Reshaping a minibinder against a bacterial DUF4365 protein

Our starting design is a 79-residue minibinder that rests its second and third helices against the strands and loops of a bacterial DUF4365 domain-containing protein.

Target sequence: MVVEFRDVIGFRGEKLVELRLTDYSHFEKPLFRPGFLGEKWPSIDFYVELNSVRGKRPYFFAQVKTTSSALSAESTHLSISSRKRDIERLLRIPGPTYIFGVHEPTGRVFVRSIHTGMPVQAITRIPVAYELTSTNLEVLHREVRDFWSANDHKPAASVFS

Starting design: MKLTKKEAREYFKKKIKKFFEMYKGKINEDVRILVKEFYYVFEILFLEDDDDYIDKETVDDFVKFVIKVLVDRIERDKE

Modelled complex:
Amino acid sequence: MVVEFRDVIGFRGEKLVELRLTDYSHFEKPLFRPGFLGEKWPSIDFYVELNSVRGKRPYFFAQVKTTSSALSAESTHLSISSRKRDIERLLRIPGPTYIFGVHEPTGRVFVRSIHTGMPVQAITRIPVAYELTSTNLEVLHREVRDFWSANDHKPAASVFS
Amino acid sequence: MKLTKKEAREYFKKKIKKFFEMYKGKINEDVRILVKEFYYVFEILFLEDDDDYIDKETVDDFVKFVIKVLVDRIERDKE
């Protein structure tokens, strides 16, 4: 289990996502309630519910991809590795779905949407502008909330394209 | 122990039916919709591959997670 360093990096990435999604330093309470699904589920790592939404409790599913690749001040994107099959499954899963990219050395977490308006192919990079700052946590919360108020099956567009 | 895809579907539905009986009177429409959505996730993730069989433990763990989510929603709706 703890034999390979890459497994530890991946495990740390999943924990960093939980910490980022539950960050309350700029809110009266955390915007999200993440549920880690464990290694038994292919293609997805988290089921995430939104807090502070009356009535129906909206949610999304997400996969976590952790990298130790260099990320400098000049970088425009976080490099990640994903599989086309995982993207295909995420596109078909009901509701909004996302990939969280984690730069493990810095603990920074980034998000990219999986939506029907995109090509079905592996995602290899996430713009650094999509970092889950407190502002982008609010954007993510609003985007998912608004989707479920429309009662659609799958988003066709995202702020985090 | 291995289940066929048909047996896995039946196992999921049986466990959910037992859950609905246990929580009778507390199952609202949001809970019913969520069950339907999780069943679709179950099909996509576990039943659409080329394997004819799936481990019963895998199905049981998925069902346990789904039930945990449903219970959490029922309990939080009382707050």

On the binder's helix 2, F38 and V41 cover target F61, while L45 and F46 meet the target loop carrying W41 and P42. On helix 3, F65 and V69 lie against target Y47, and R73 and R76 pair with target E49. Nothing here is measured in a lab: the structures are computed, and each effect is a model's judgement of the interface. Every replacement is in the binder, and each mutant is made from, and compared with, the best design so far.

Q: What does E57D, in helix 3, do to the starting design?

A: It is predicted to leave binding about the same. Neither acid makes lasting contact with the target, so side-chain length probably matters little here. The starting design stays.

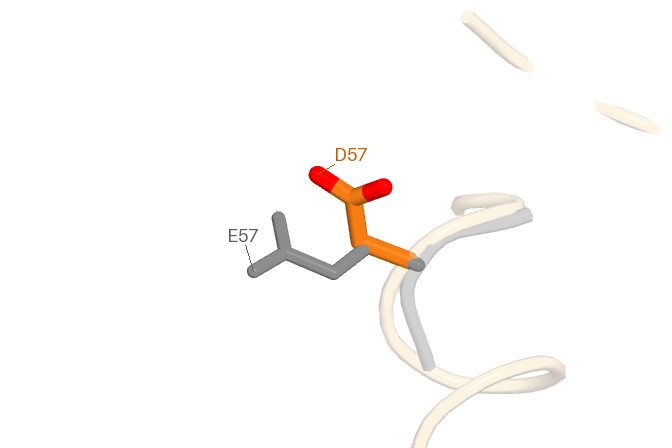
Binder E57D, with no target residue near enough to draw; close-ups show the old side chain in gray, the new in orange and target residues in blue. Only one of the repeated predictions is pictured each time, with dashes for its possible hydrogen bonds; the text goes by what most predictions agree on, which may be fewer bonds.

Q: How about L45I, in helix 2?

A: Predicted binding is essentially unchanged. Isoleucine, which branches closer to the backbone, keeps target W41 and I44 but loses P42. New contacts from binder V41 to target I93 and binder E48 to target R85 may compensate. Leucine stays.

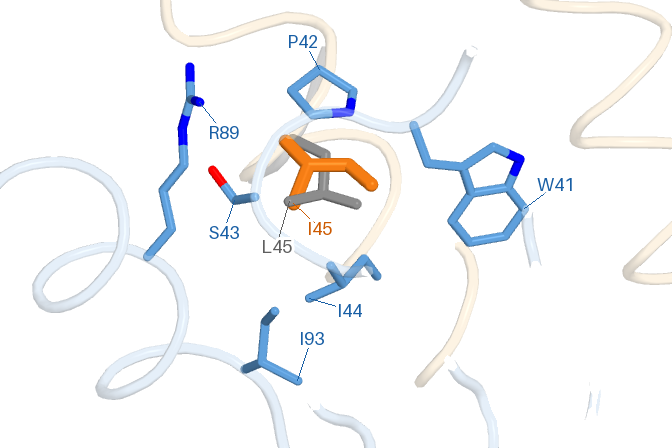
L45I among target W41, P42, I44, R89 and I93.

Q: What happens when E37Y in helix 2 joins F62E, F65M and R76K in helix 3?

A: This mutant is predicted to weaken binding greatly. Tyrosine still touches target Y59, but without the glutamate's hydrogen bond. Methionine loses the contacts F65 has with target W41 and Y47, and lysine gives up the salt bridge to target E49. Any of these losses could contribute, despite new hydrogen bonds to target W41 and N51.

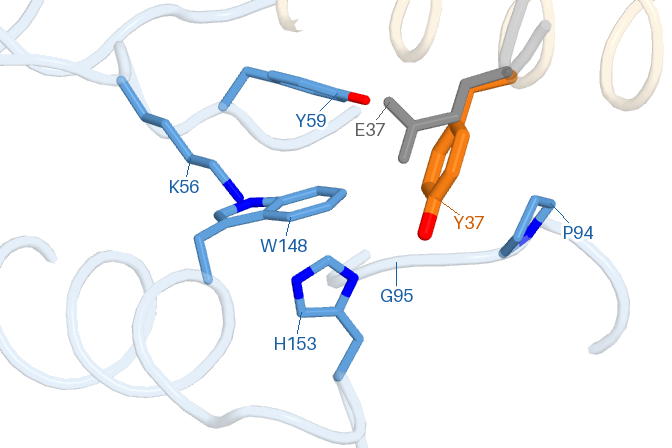
E37Y beside target K56, Y59, P94 and W148.

Q: What would you expect from F46Y, F62A, V63I and D77E?

A: Together they are predicted to weaken binding. Tyrosine keeps target W41 and P42 and adds a hydrogen bond to the K40 backbone. However, alanine offers target W41 less surface than phenylalanine, and binder position 77 loses its salt bridge to target R57. Position 63 stays off the interface. We cannot single out a cause.

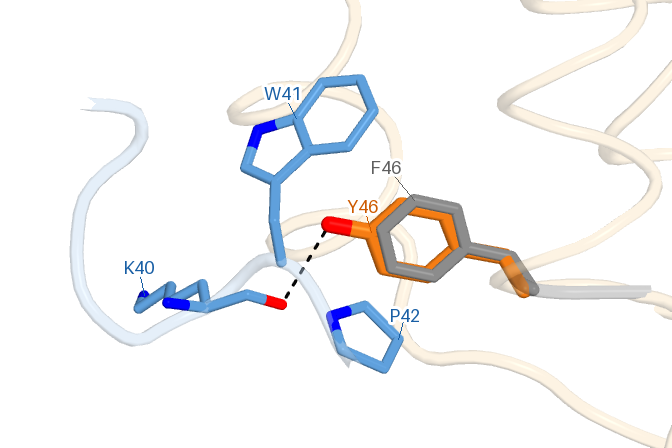
F46Y next to target K40, W41 and P42.

Q: Suppose we take V41I with three helix 3 replacements, D61E, F65L and V69Q?

A: Binding is predicted to weaken sharply. Isoleucine gains target I93, but the salt bridge from binder position 61 to target K40 goes, and leucine falls short of target Y47. That ring also now faces polar glutamine instead of valine, so poorer hydrophobic cover is one plausible cause.

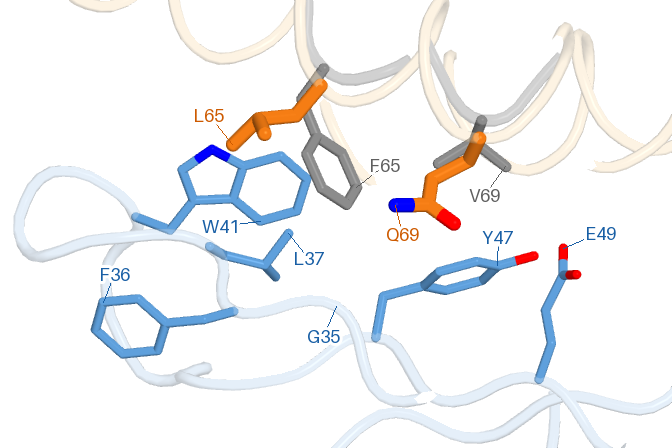
F65L and V69Q near target L37, W41, Y47 and E49.

Q: Where do V41E, V69P and the loop replacements E48M and D49E take us?

A: They are predicted to weaken binding severely, and the mutant cannot be placed reliably on the target. We can only reason from the old contacts: a charge replaces the valine on target F61, methionine cannot form a salt bridge with target R92, and proline may distort helix 3.

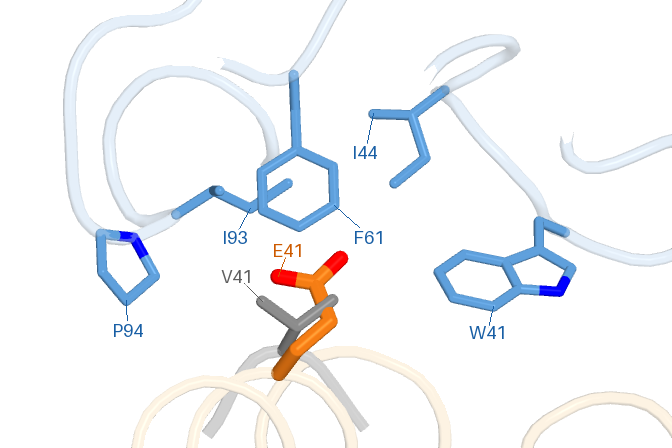
V41E, overlaid on the earlier design's pose, with target W41, I44, F61, I93 and P94.

Q: How does a mutant with I33D, L34Y, F65M and R76W fare?

A: It is predicted to weaken binding. In helix 2, position 33 remains out of contact and tyrosine inherits the leucine's contact with target Y59. In helix 3, methionine misses target Y47, and tryptophan loses the arginine's links to target E49 and R57. The contacts point toward helix 3, without proving it responsible.

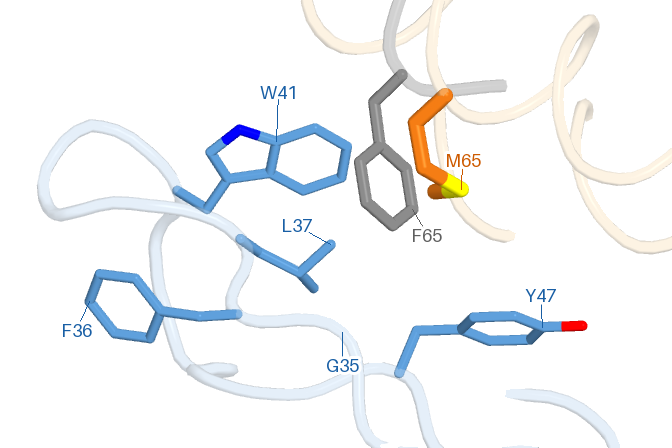
F65M facing target L37, W41 and Y47.

Q: What about F46V alone, in helix 2?

A: This replacement is predicted to weaken binding. Phenylalanine lies against target W41 and P42, whereas the shorter valine holds neither. Aromatic rings fit well against tryptophan and proline, and this single change suggests that reaching them matters.

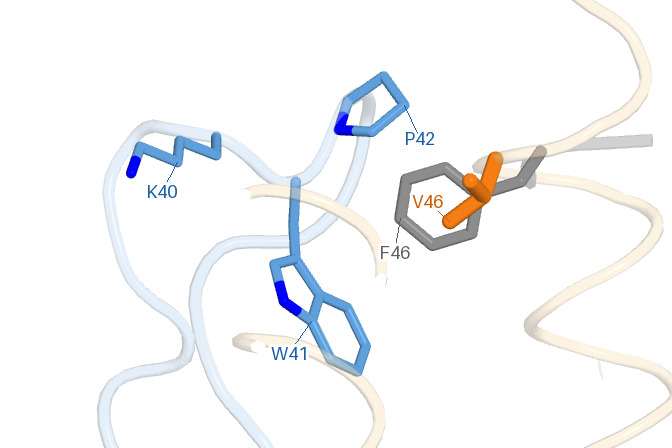
F46V by target K40, W41 and P42.

Q: Now take F38W, I44N, F46Y and R73F. Which way does it go?

A: The combination is predicted to weaken binding. Tryptophan keeps target Y47 and F61, but asparagine loses target R89 and I93, and tyrosine trades target W41 for a hydrogen bond to the K40 backbone. Phenylalanine at 73 exchanges the arginine's polar bonds for contact with target K56. Salt bridges to target K40 and R92 also vanish, leaving several possible causes.

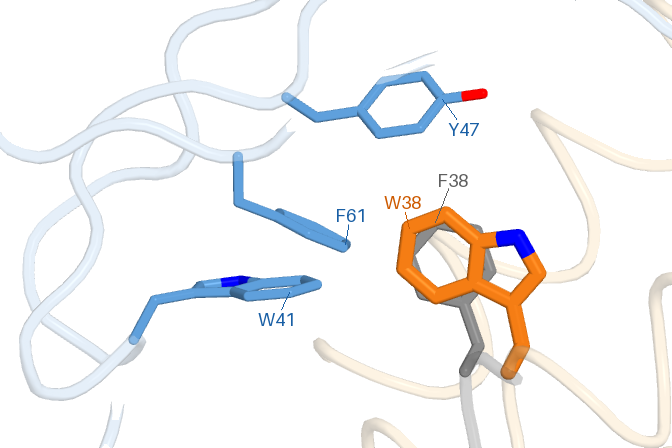
F38W with target W41, Y47 and F61.

Q: And R73Y alone, in helix 3?

A: It is predicted to strengthen binding, and becomes the best design so far. Arginine forms a salt bridge with target E49 and hydrogen bonds to target Y47 and the R57 backbone; tyrosine simply leans on target K56. The contacts do not readily explain the gain. Perhaps it helps to remove a positive charge near target K56 and R57.

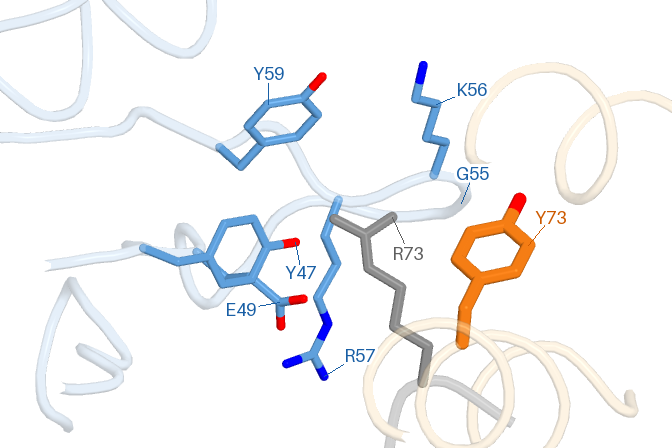
R73Y amid target Y47, E49, K56, R57 and Y59.

Q: With Y73 carried forward, what follows from I44R, L45A, F65M and D72N?

A: Binding is predicted to weaken greatly, with no dependable arrangement of the complex. Arginine would face the positive target R89 and R92, alanine and methionine may cover target W41 less well, and asparagine cannot keep the aspartate's salt bridge to target R33. All this is inferred from the earlier structure.

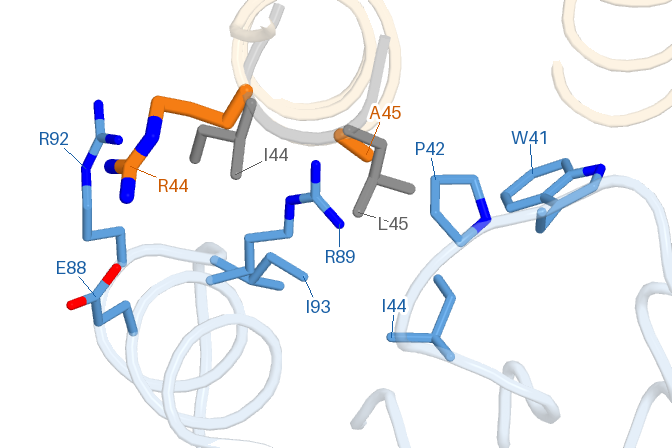
L45A and I44R, superposed on the earlier design's pose, near target W41, P42, R89, R92 and I93.

Q: What do you make of F42I in helix 2 with T58F, F62A and Y73L in helix 3?

A: This mutant is predicted to strengthen binding, so all four replacements enter the best design so far. Isoleucine makes a new contact with target W41, and phenylalanine rests on target K40, which threonine only grazes. Leucine meets target R57 instead of K56, while alanine nearly lets go of target W41. Binder L45 also gains target R89 and I93. Repacking around the target's W41 loop may explain the gain, but no single replacement can claim it.

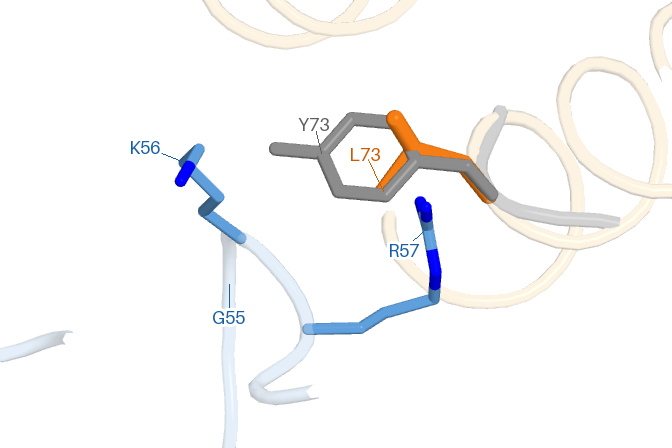
Y73L alongside target G55, K56 and R57.

Q: From this design, what comes of F46W, F65L, V69I and L73D?

A: They are predicted to weaken binding by a wide margin. Tryptophan adds a hydrogen bond to the target K40 backbone, aspartate pairs with target R57, and isoleucine stays on target Y47. Yet leucine at 65 loses target Y47 and F61. Lost aromatic packing may outweigh the new polar bonds.

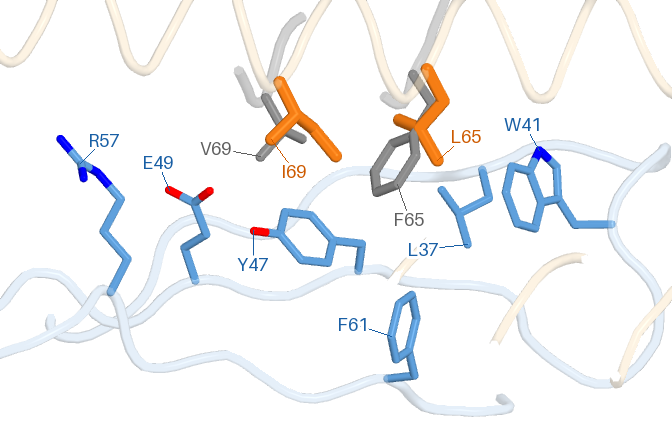
F65L and V69I against target L37, W41, Y47 and F61.

Q: How do E37L, F46A, F58K and D61L work out?

A: Predicted binding is much weaker, and the binder's placement is too uncertain to read new contacts. Leucines cannot reproduce the polar bonds from binder E37 to target K56 and Y59, or from binder D61 to target W41. Alanine removes the ring at 46, and lysine would bring a like charge to target K40.

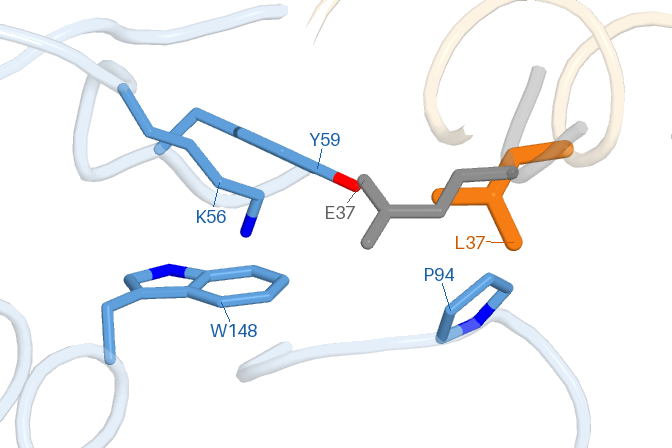
E37L, set onto the earlier design's pose, with target K56, Y59, P94 and W148.

Q: What does E57D do in this newer background?

A: It is predicted to make little difference, and is not kept. Binder E57 now touches target K40, which the shorter aspartate only brushes. Elsewhere, binder D30 gains a hydrogen bond to the target K56 backbone and binder F65 loses target F61. These shifts seem minor or offsetting.

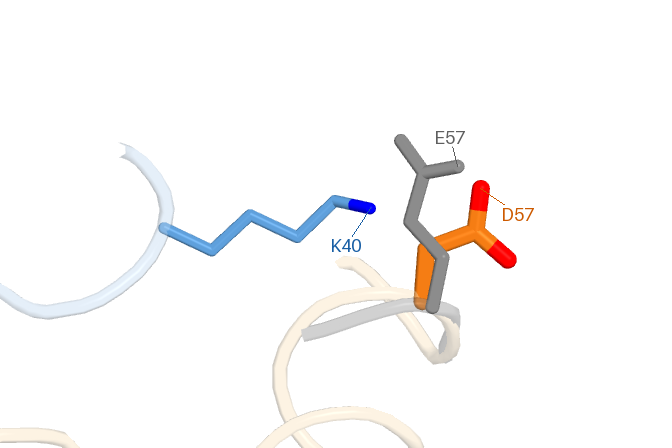
E57D near target K40.

Q: What if helix 2 takes E37A, V41Y, I44V and F46L together?

A: The set is predicted to weaken binding drastically, and no trustworthy complex emerges. Alanine cannot keep the polar bonds to target K56 and Y59, and tyrosine may crowd target F61 and P94 where valine fits. The smaller side chains at 44 and 46 may also fall short of their partners.

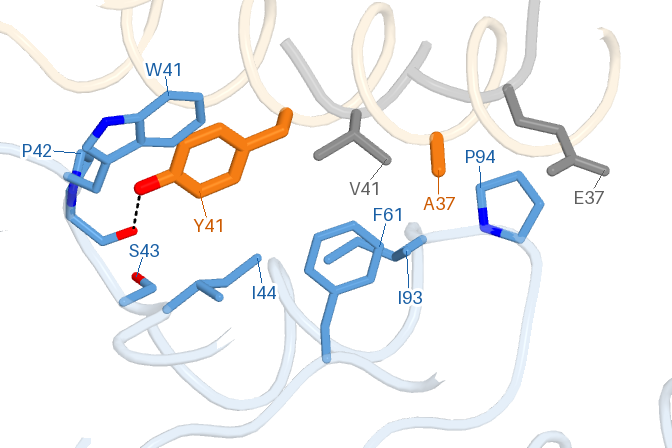
V41Y and E37A, with target W41, I44, F61, I93 and P94.

Q: Where would you place L45A, F58L, V69A and L73I?

A: This mutant is predicted to weaken binding. Positions 58 and 73 keep their partners, target K40 and R57. Alanine at 45, however, retains only glancing contacts where leucine spans target W41, P42, I44, R89 and I93, and alanine at 69 leaves target Y47. Lost hydrophobic bulk is a likely cause, although binder E37 also loses its hydrogen bond to target Y59.

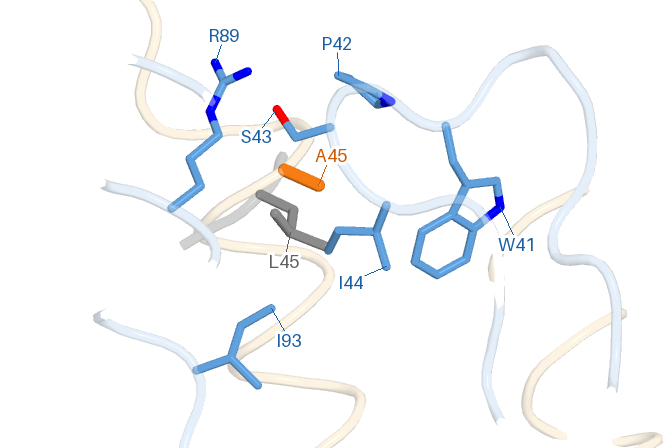
L45A among target W41, P42, I44, R89 and I93.

Q: What is the effect of E48D, in the loop after helix 2?

A: Binding is predicted to stay about level, and glutamate remains. Aspartate preserves the salt bridge to target R92 and adds a backbone hydrogen bond with target R85, while binder F65 loses target F61. Either acid appears to serve.

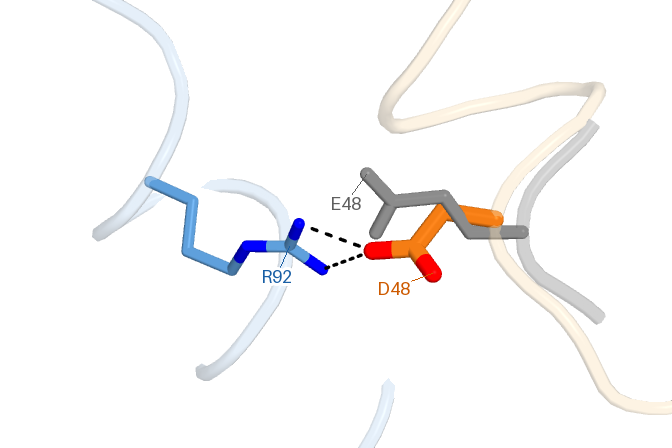
E48D beside target R92.

The best design overall carries F42I, T58F, F62A and R73L relative to the start, with position 73 passing through tyrosine. It is predicted to bind more strongly than the starting design, and its interface is modelled with confidence.

Final design: MKLTKKEAREYFKKKIKKFFEMYKGKINEDVRILVKEFYYVIEILFLEDDDDYIDKEFVDDAVKFVIKVLVDLIERDKE

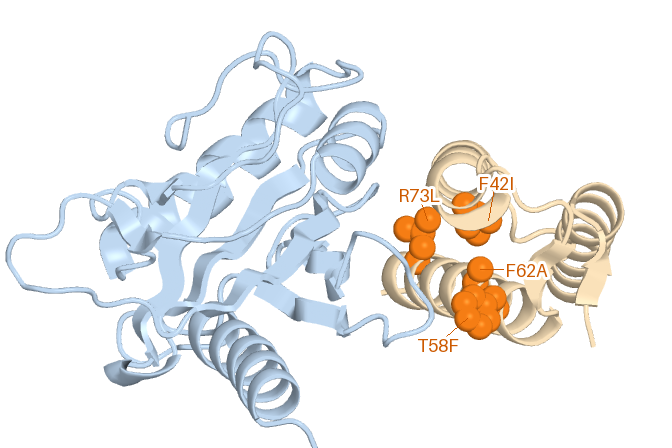
The whole final complex, with the target in pale blue, the binder in pale orange and the side chains that differ from the start as orange spheres.

So what does this target want from a binder? The predictions favor hydrophobic cover over target W41, P42, Y47 and F61. The clearest evidence is for binder F46, where valine does not suffice. At 45, leucine and isoleucine both serve. Binder F38, V41, I44, F65 and V69 complete the hydrophobic face, though they change only in combinations; every mutant that replaces F65 is predicted to bind less well. Binder I42, F58, A62 and L73 are favored as a group, and at 73 tyrosine alone is preferred to arginine.

Around that face, the predictions favor keeping an acid at binder position 48 for target R92, and probably binder E37 for target K56 and Y59. They disfavor combinations that shrink 45 or 46 to alanine, put charged or polar side chains at 41, 44 or 69, or place proline in helix 3, and they give little support for trading hydrophobic packing for an extra hydrogen bond or salt bridge.